# Fitting an antibody to a helical face of a plasmid stabilization protein

A helical surface that mixes oily and charged side chains poses a chemical problem: a binder must cover the oily ones without stranding the charges away from water. The target here was such a surface on a plasmid stabilization protein from Planctomycetia, and the binder was an antibody Fv. All structures and outcomes were computed, and none was measured in an experiment.

Target sequence: MNGRISKRRAAERDLVDVFHYYLSKKTLKTARGFLTQAEATFERLAKMPSLGTRYHLPGRDDVEVRYMPISRFRMYIVFYRPATDGVEILRVIHGARDIESLAGLHPG

Starting antibody: VH: EVQLVESGGGLVQPGGSLRLSCAASGFTSLFVFTHWVRQAPGKGLEWVAYIYGEKQSPSYADSVKGRFTISADTSKNTAYLQMNSLRAEDTAVYYCARQNIKVSGGGAEYYWGQGTLVTVSS VL: DIQMTQSPSSLSASVGDRVTITCRASQSIGNYLAWYQQKPGKAPKLLIYSASSLQSGVPSRFSGSRSGTDFTLTISSLQPEDFATYYCQQDYSIFWTFGQGTKVEIK

Predicted structure:
Amino acid sequence: MNGRISKRRAAERDLVDVFHYYLSKKTLKTARGFLTQAEATFERLAKMPSLGTRYHLPGRDDVEVRYMPISRFRMYIVFYRPATDGVEILRVIHGARDIESLAGLHPG
Amino acid sequence: EVQLVESGGGLVQPGGSLRLSCAASGFTSLFVFTHWVRQAPGKGLEWVAYIYGEKQSPSYADSVKGRFTISADTSKNTAYLQMNSLRAEDTAVYYCARQNIKVSGGGAEYYWGQGTLVTVSS
Amino acid sequence: DIQMTQSPSSLSASVGDRVTITCRASQSIGNYLAWYQQKPGKAPKLLIYSASSLQSGVPSRFSGSRSGTDFTLTISSLQPEDFATYYCQQDYSIFWTFGQGTKVEIK
């Protein structure tokens, strides 16, 4: 029942950036906990790709982008798209950022 | 395939400066933490500094803070250690090491260079 | 700082002996501990990562284990090429710390 999880390079960079942020506070337990909870969230989305909220891209109703907070790290939002046998993780972004100005949310 | 080559070691007087380089080849990832680790003659390993090259975010051991500066040029796949106000106790072989963080599970891969000798002596 | 206390500082052993080296962390670090082998004039070589996982290309006579904050490197049957200095290293923090090393000598 577990679908595939693929991550765009921008999403992998986002994950390592957050990991490093928590390391800069000498809180490795939290940093590794973030990656664990992120992966657990991705696994839930891969099982149920429609679970997140539809994110509407201006002028691109033909593209399905969804979002969901990361479990236990709800200030970080996963942006993903459903894929044939799972999900593609597009970005992992702090919810206080200007999400619409960020590169990498648009398909292609 | 992955290689790290340190250079820039040599003999220097106390109070002097040296710049070490760590050139990497065979790496394709931008998600690399570069560390400097030193080993004084006959002694154990001592961590010196790291940098997360993508963000140019350095940190230092207390023993070198304020005297050493780590930097990275990601376009050249090279990290640098600028060492100022050198002291005799800085005499060591300096290794660079690269740490890749696996985003799934948080594990790490480590790669080490062969080291470059710094001697601080009158 | 996370201090790593390694023992013994040196030991003498014969080829074929079982060798055990211990390392204690000053706080809980989970399984985030590595073991390295270092020969004179060479860089450290990773043997064990995550406390007990064998690095690719490392002989199966090397093993690692954890009990709480105590970590053990075991060489089940010492070979001539195993005479070296061994270090533990915590990678729980990005601010690495190493044990002081254990020199394994012949006889």

Residues are numbered sequentially along each chain, without a standard antibody scheme. Each round made substitutions in the best design so far, called the parent, and was compared with it.

## The heavy-chain loops and light-chain CDR-L1

Under heavy-chain V103Y + light-chain Y32N, the interface was predicted to become weaker. This first round added a ring to CDR-H3 and removed one from CDR-L1. Neither the starting design nor the variant could be placed reliably on the target, so contacts offered no explanation. The parent stayed.

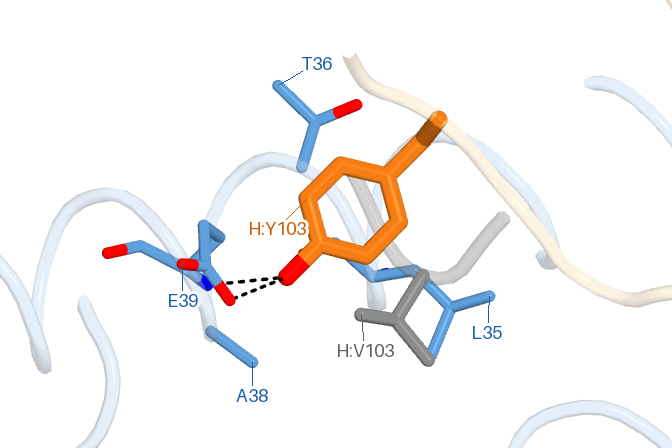
Heavy-chain V103Y near target L35, T36, A38 and E39, with the old binder overlaid on the new pose and, as in all close-ups, the old side chain gray, the new one orange and target residues blue. Dashes in these pictures mark polar contacts in a single prediction; the description keeps to bonds found in a majority of the models.

Against the target, heavy-chain F33Y + Y50W made for a worse predicted binder. A hydroxyl in CDR-H1 and a larger ring in CDR-H2 left the binding position uncertain. Neither could be blamed individually, and both were dropped.

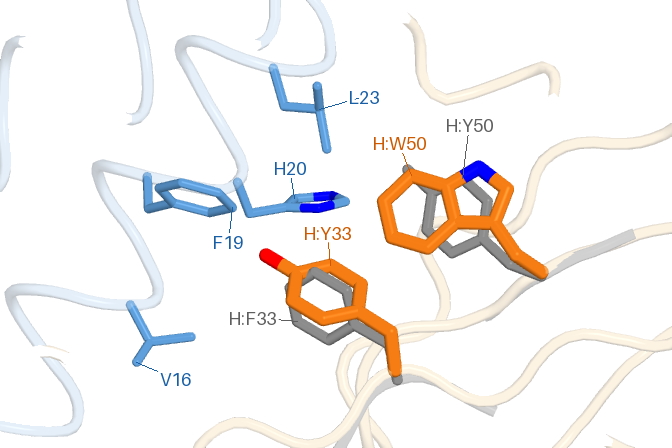
Heavy-chain F33Y + Y50W with target V16, F19, H20 and L23.

Heavy-chain L30M, in CDR-H1, was likely a wash for predicted binding. Methionine is a more flexible nonpolar residue of similar size to leucine. The model still found no dependable placement, and leucine was kept.

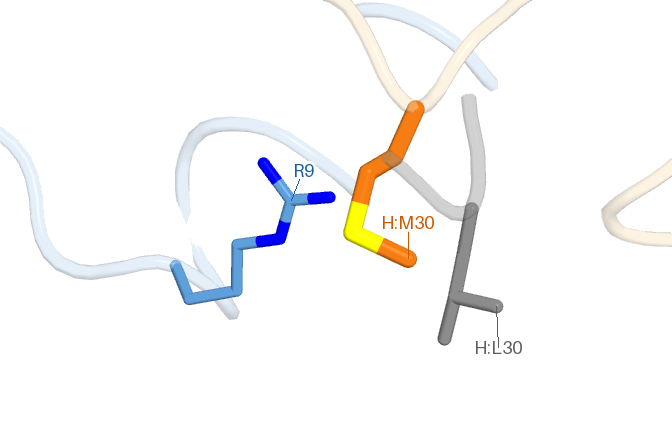
Heavy-chain L30M with target R9.

The heavy-chain Y52F variant showed far better predicted binding. A well-defined complex emerged, with this CDR-H2 phenylalanine resting against target V16, F19 and H20. The only thing removed was a hydroxyl, which suggests that this largely nonpolar patch had been a costly place to bury a polar group. The variant became the parent.

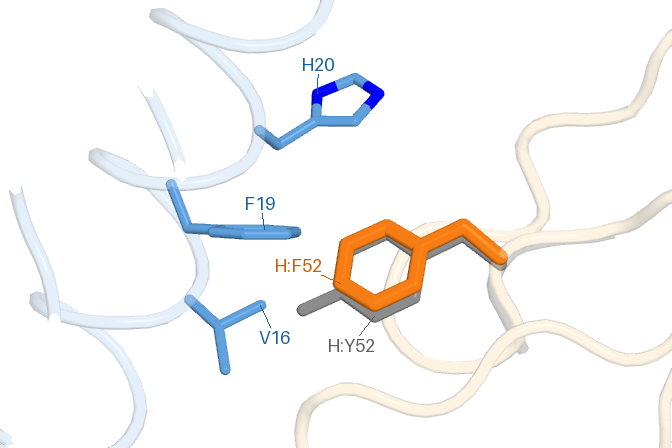
Heavy-chain Y52F with target V16, F19 and H20, the old binder overlaid on the new pose.

## Around target R32, V16 and H20

Under light-chain Y32R, the modelled interface became far weaker. The tyrosine had lain against target R32, as aromatic rings often do with arginine. Its replacement put a positive charge beside that positive charge, so repulsion was the probable cause. Tyrosine stayed.

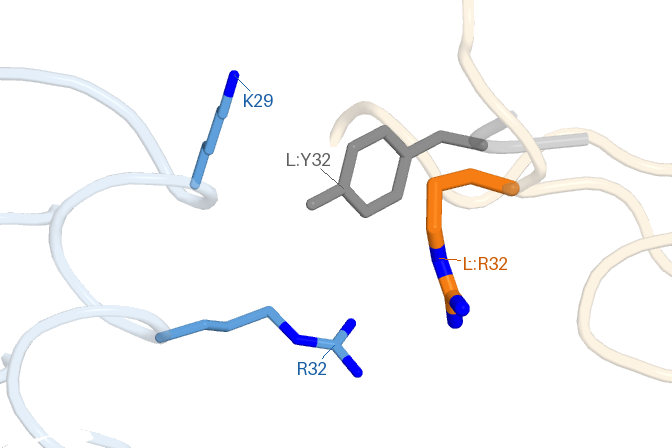
Light-chain Y32R with target K29 and R32.

Heavy-chain L30F made for a far worse predicted binder. Leucine had touched target E12 and V16, whereas with phenylalanine the complex lost its defined arrangement. A rigid ring may have been too bulky there, and it was not kept.

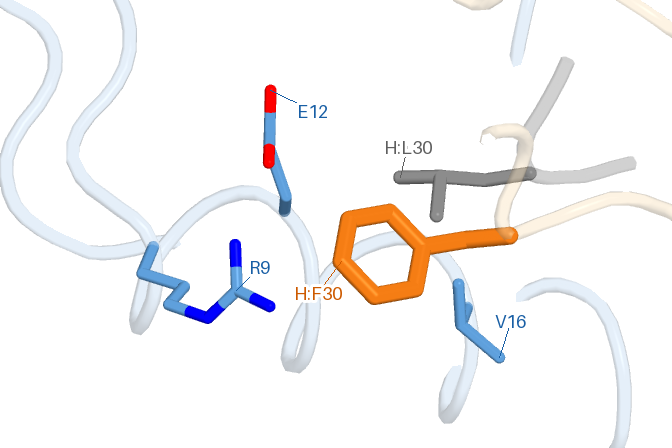
Heavy-chain L30F with target R9, E12 and V16.

Heavy-chain S57Y was likely a large setback for predicted binding. This CDR-H2 serine had both touched and hydrogen-bonded to target H20, while tyrosine only touched it. Heavy-chain E54 and K55 also lost their packing on target V16, and the lysine its packing on H20, although light-chain Y32 gained target K29. The ring probably displaced its neighbours as well as costing a hydrogen bond. Serine was retained.

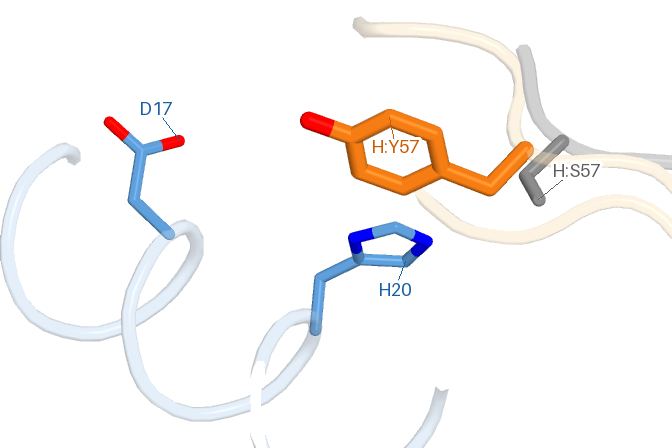
Heavy-chain S57Y with target D17 and H20.

The heavy-chain I101H variant showed far poorer predicted binding. The CDR-H3 isoleucine had nestled against target F19 and R32, and with histidine no reliable complex formed in the model. A flat, polar ring was plausibly a poor replacement for a branched hydrocarbon. The parent stood.

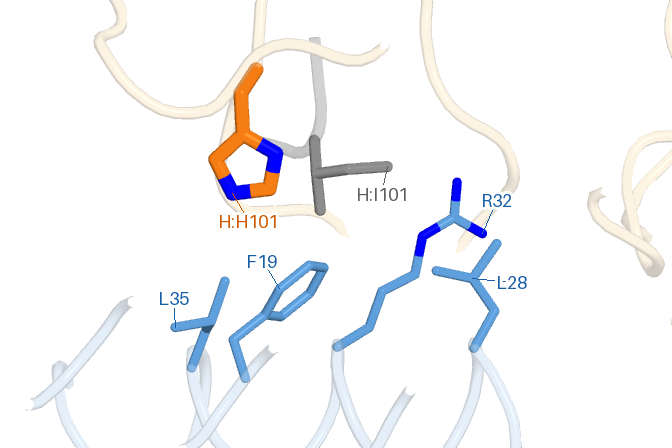
Heavy-chain I101H with target F19, L28, R32 and L35, the variant overlaid on the parent's pose.

Under heavy-chain L30H + F52Q, the interface was predicted to become far weaker. Both original side chains had covered target V16, and with polar replacements the binding position became uncertain. That fitted a preference for nonpolar cover, though the two effects could not be separated. Both were discarded.

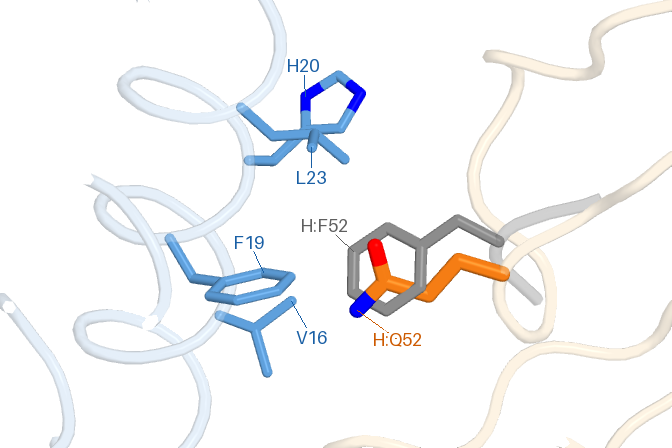
Heavy-chain F52Q with target V16, F19, H20 and L23, the variant overlaid on the parent's pose.

## CDR-H3 and its partner loops

Against the target, heavy-chain V103M + G105T made for a far better predicted binder. Valine had contacted target L35 and E39, and the longer methionine kept both while reaching L15. Threonine only grazed target T36, where glycine had made no lasting contact.

Elsewhere, the backbones of heavy-chain G106 and light-chain Y92 gained hydrogen bonds to target R32. That tyrosine also met target K29, while heavy-chain I101 lost target F19. Longer nonpolar reach and a reshaped loop may both have helped, but neither substitution was tested alone. The pair entered the parent.

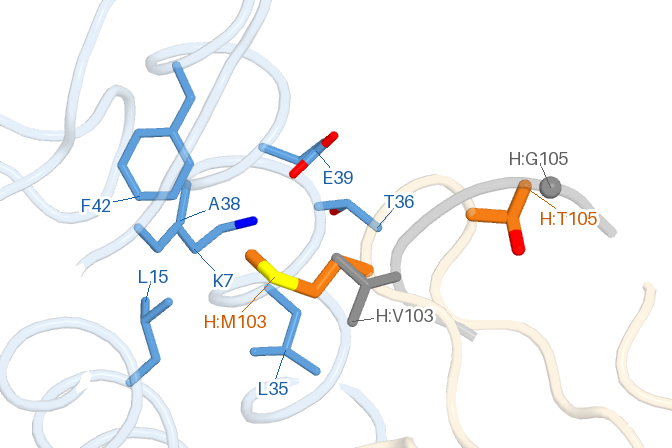
Heavy-chain V103M + G105T with target L15, L35, T36 and E39 among the surrounding residues.

Heavy-chain E54R + A108S was likely an improvement in predicted binding. Arginine leaned on target V16 just as glutamate had. Serine brushed target R32, where alanine had had no steady partner, and heavy-chain K55 lost its packing against target D17. A positive charge might suit the region of target E12 and D17, but the contacts did not clearly explain the gain. Both substitutions were carried forward.

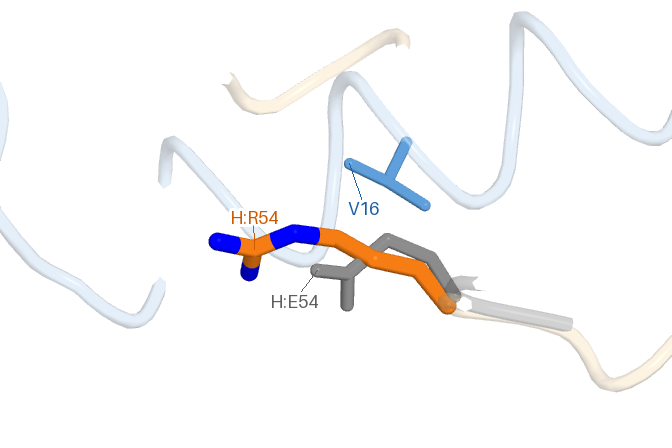
Heavy-chain E54R with target V16.

The heavy-chain M103Y + light-chain D91W variant showed far poorer predicted binding. Methionine had spanned target L15, L35 and E39, while the CDR-L3 aspartate had held target R32 through a salt bridge and a backbone hydrogen bond. With two large rings in their place, the model could not settle on a complex. Crowding, the lost charge pair or both could have been responsible, and the parent stayed.

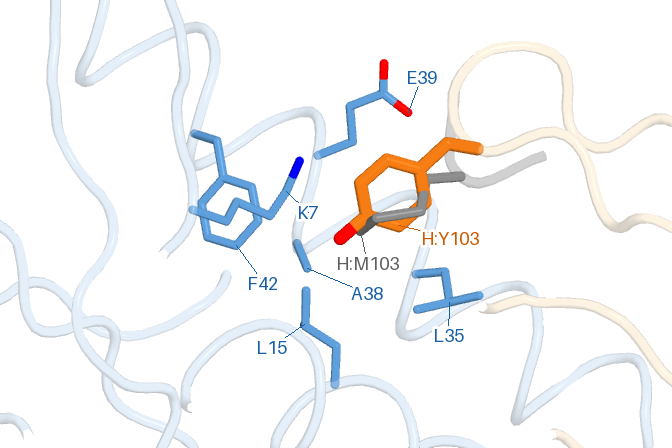
Heavy-chain M103Y with target K7, L15, L35, A38, E39 and F42.

Under light-chain Y92D, the modelled interface became neither stronger nor weaker. Tyrosine had packed against target K29 and made a backbone hydrogen bond to R32. Aspartate only skimmed target L28, K29 and R32, but heavy-chain S108 gained a hydrogen bond to R32. That bond and a negative charge near basic residues may have offset the losses. Tyrosine was kept.

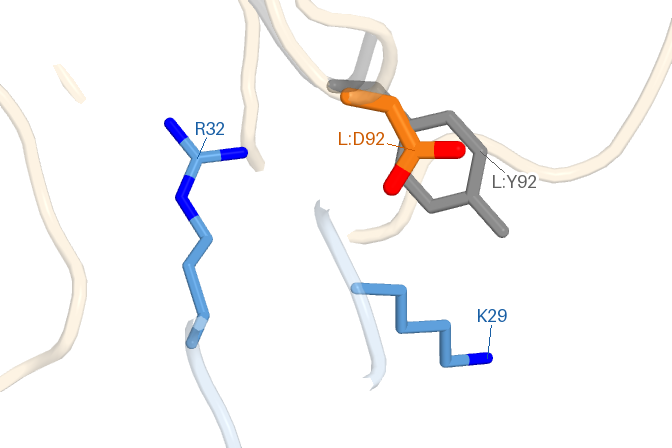
Light-chain Y92D with target K29 and R32.

## The heavy-chain contacts with both helices

Heavy-chain L30A + Y50S made for an essentially unchanged predicted binder. Alanine kept target E12 but no longer reached V16, and serine gave up the tyrosine's faint contact with target L23. Heavy-chain R54 gained a salt bridge to target E12, perhaps in compensation. Neither larger side chain appeared essential, but the parent was retained.

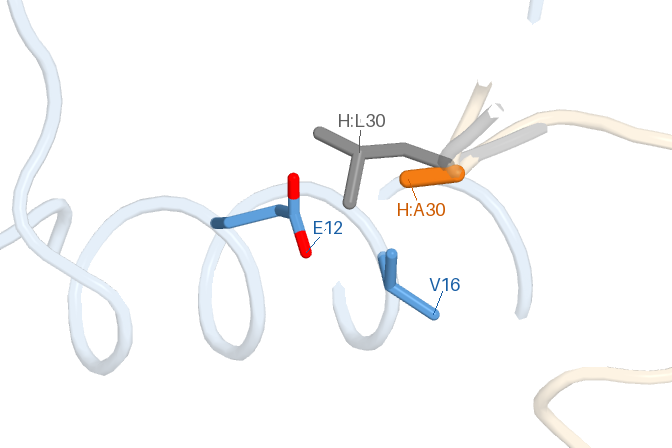
Heavy-chain L30A with target E12 and V16.

Heavy-chain F31Y + F52Y was likely a large setback for predicted binding, and the antibody shifted on the target. In CDR-H1, F31 had covered target L15, V16, F19 and L35, whereas its replacement touched R13 and V16. Heavy-chain Y52 kept target V16 and H20 but left F19 and hydrogen-bonded to D17.

The shift also brought heavy-chain R54 against the like-charged target R13, moved heavy-chain F33 from target L23 to H20, and pulled heavy-chain L30 and K55 off target V16. The hydroxyls apparently drew the rings toward polar surroundings, and a new hydrogen bond did not repay the lost packing. This agreed with the Y52F round, although the share due to F31Y remained unknown. Both phenylalanines stayed.

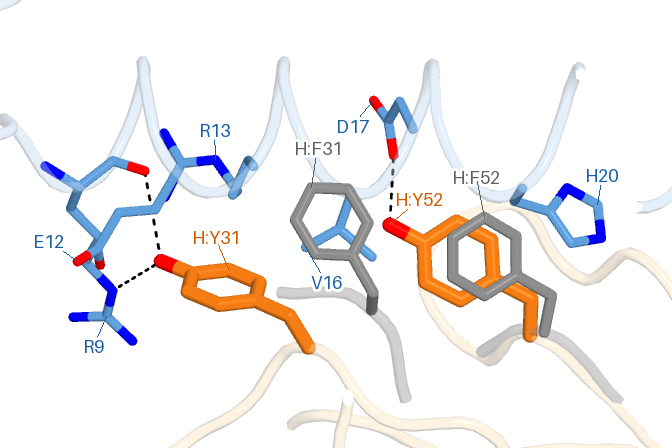
Heavy-chain F31Y + F52Y with target R13, V16, D17 and H20 among the surrounding residues, the old binder overlaid on the new pose.

The heavy-chain Y50F + M103F variant showed far poorer predicted binding. Position 50 lost its light touch on target L23. F103 kept methionine's partners, target L15, L35 and E39, and added K7 and F42, while heavy-chain S108 gained a hydrogen bond to target R32. These contacts did not explain the decline. Every variant with a ring at 103 had fared worse, hinting at a poor fit, but each had carried a second substitution. The pair was dropped.

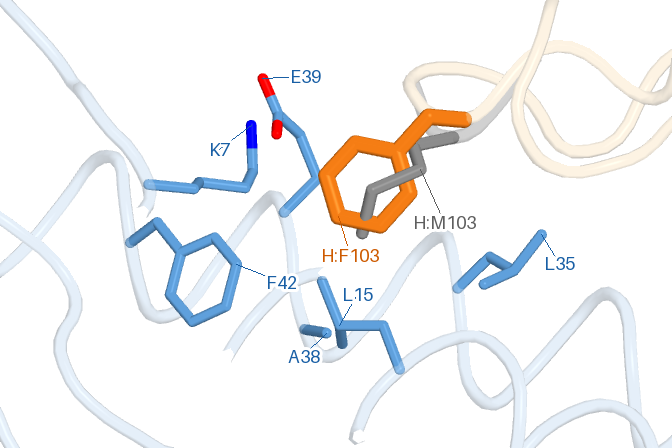
Heavy-chain M103F with target K7, L15, L35, A38, E39 and F42.

## What the target wants from a binder

The best design carried heavy-chain Y52F + E54R + V103M + G105T + A108S, with the light chain unchanged. It had a confidently modelled interface and far better predicted binding than the start.

Final antibody: VH: EVQLVESGGGLVQPGGSLRLSCAASGFTSLFVFTHWVRQAPGKGLEWVAYIFGRKQSPSYADSVKGRFTISADTSKNTAYLQMNSLRAEDTAVYYCARQNIKMSTGGSEYYWGQGTLVTVSS VL: DIQMTQSPSSLSASVGDRVTITCRASQSIGNYLAWYQQKPGKAPKLLIYSASSLQSGVPSRFSGSRSGTDFTLTISSLQPEDFATYYCQQDYSIFWTFGQGTKVEIK

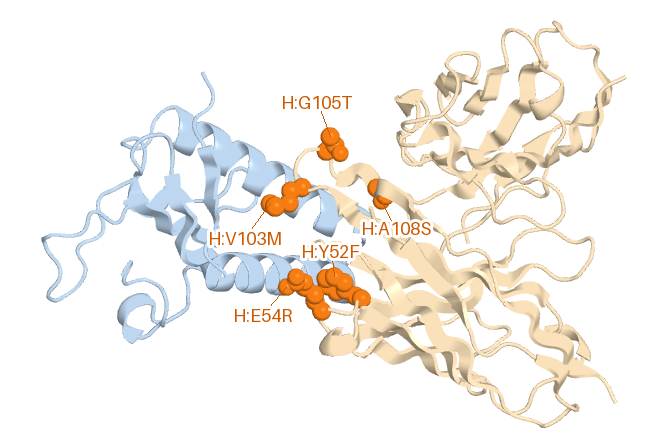
The whole final complex, with the target pale blue, the binder pale orange and side chains that differ from the start as orange spheres.

The predictions favored nonpolar cover for target L15, V16, F19, L23 and L35. Phenylalanines at heavy-chain 31, 33 and 52 supplied much of it, with the clearest evidence at 52. They also favored isoleucine over histidine at heavy-chain 101, and a flexible methionine at 103 alongside threonine at 105.

Around that patch, the favored design paired polar groups specifically. The small heavy-chain S57 hydrogen-bonded to target H20, and heavy-chain K55 formed a salt bridge with D17. Target R32 was held by the acidic light-chain D91, the aromatic light-chain Y32 and backbone hydrogen bonds from both chains. Heavy-chain 30 and 50, tested together, and light-chain 92 tolerated smaller residues.

The predictions argued against polar groups at heavy-chain 52, a positive charge at light-chain 32, and rings at heavy-chain 30, 57 and, less certainly, 103. Extra contacts alone did not make a better predicted binder.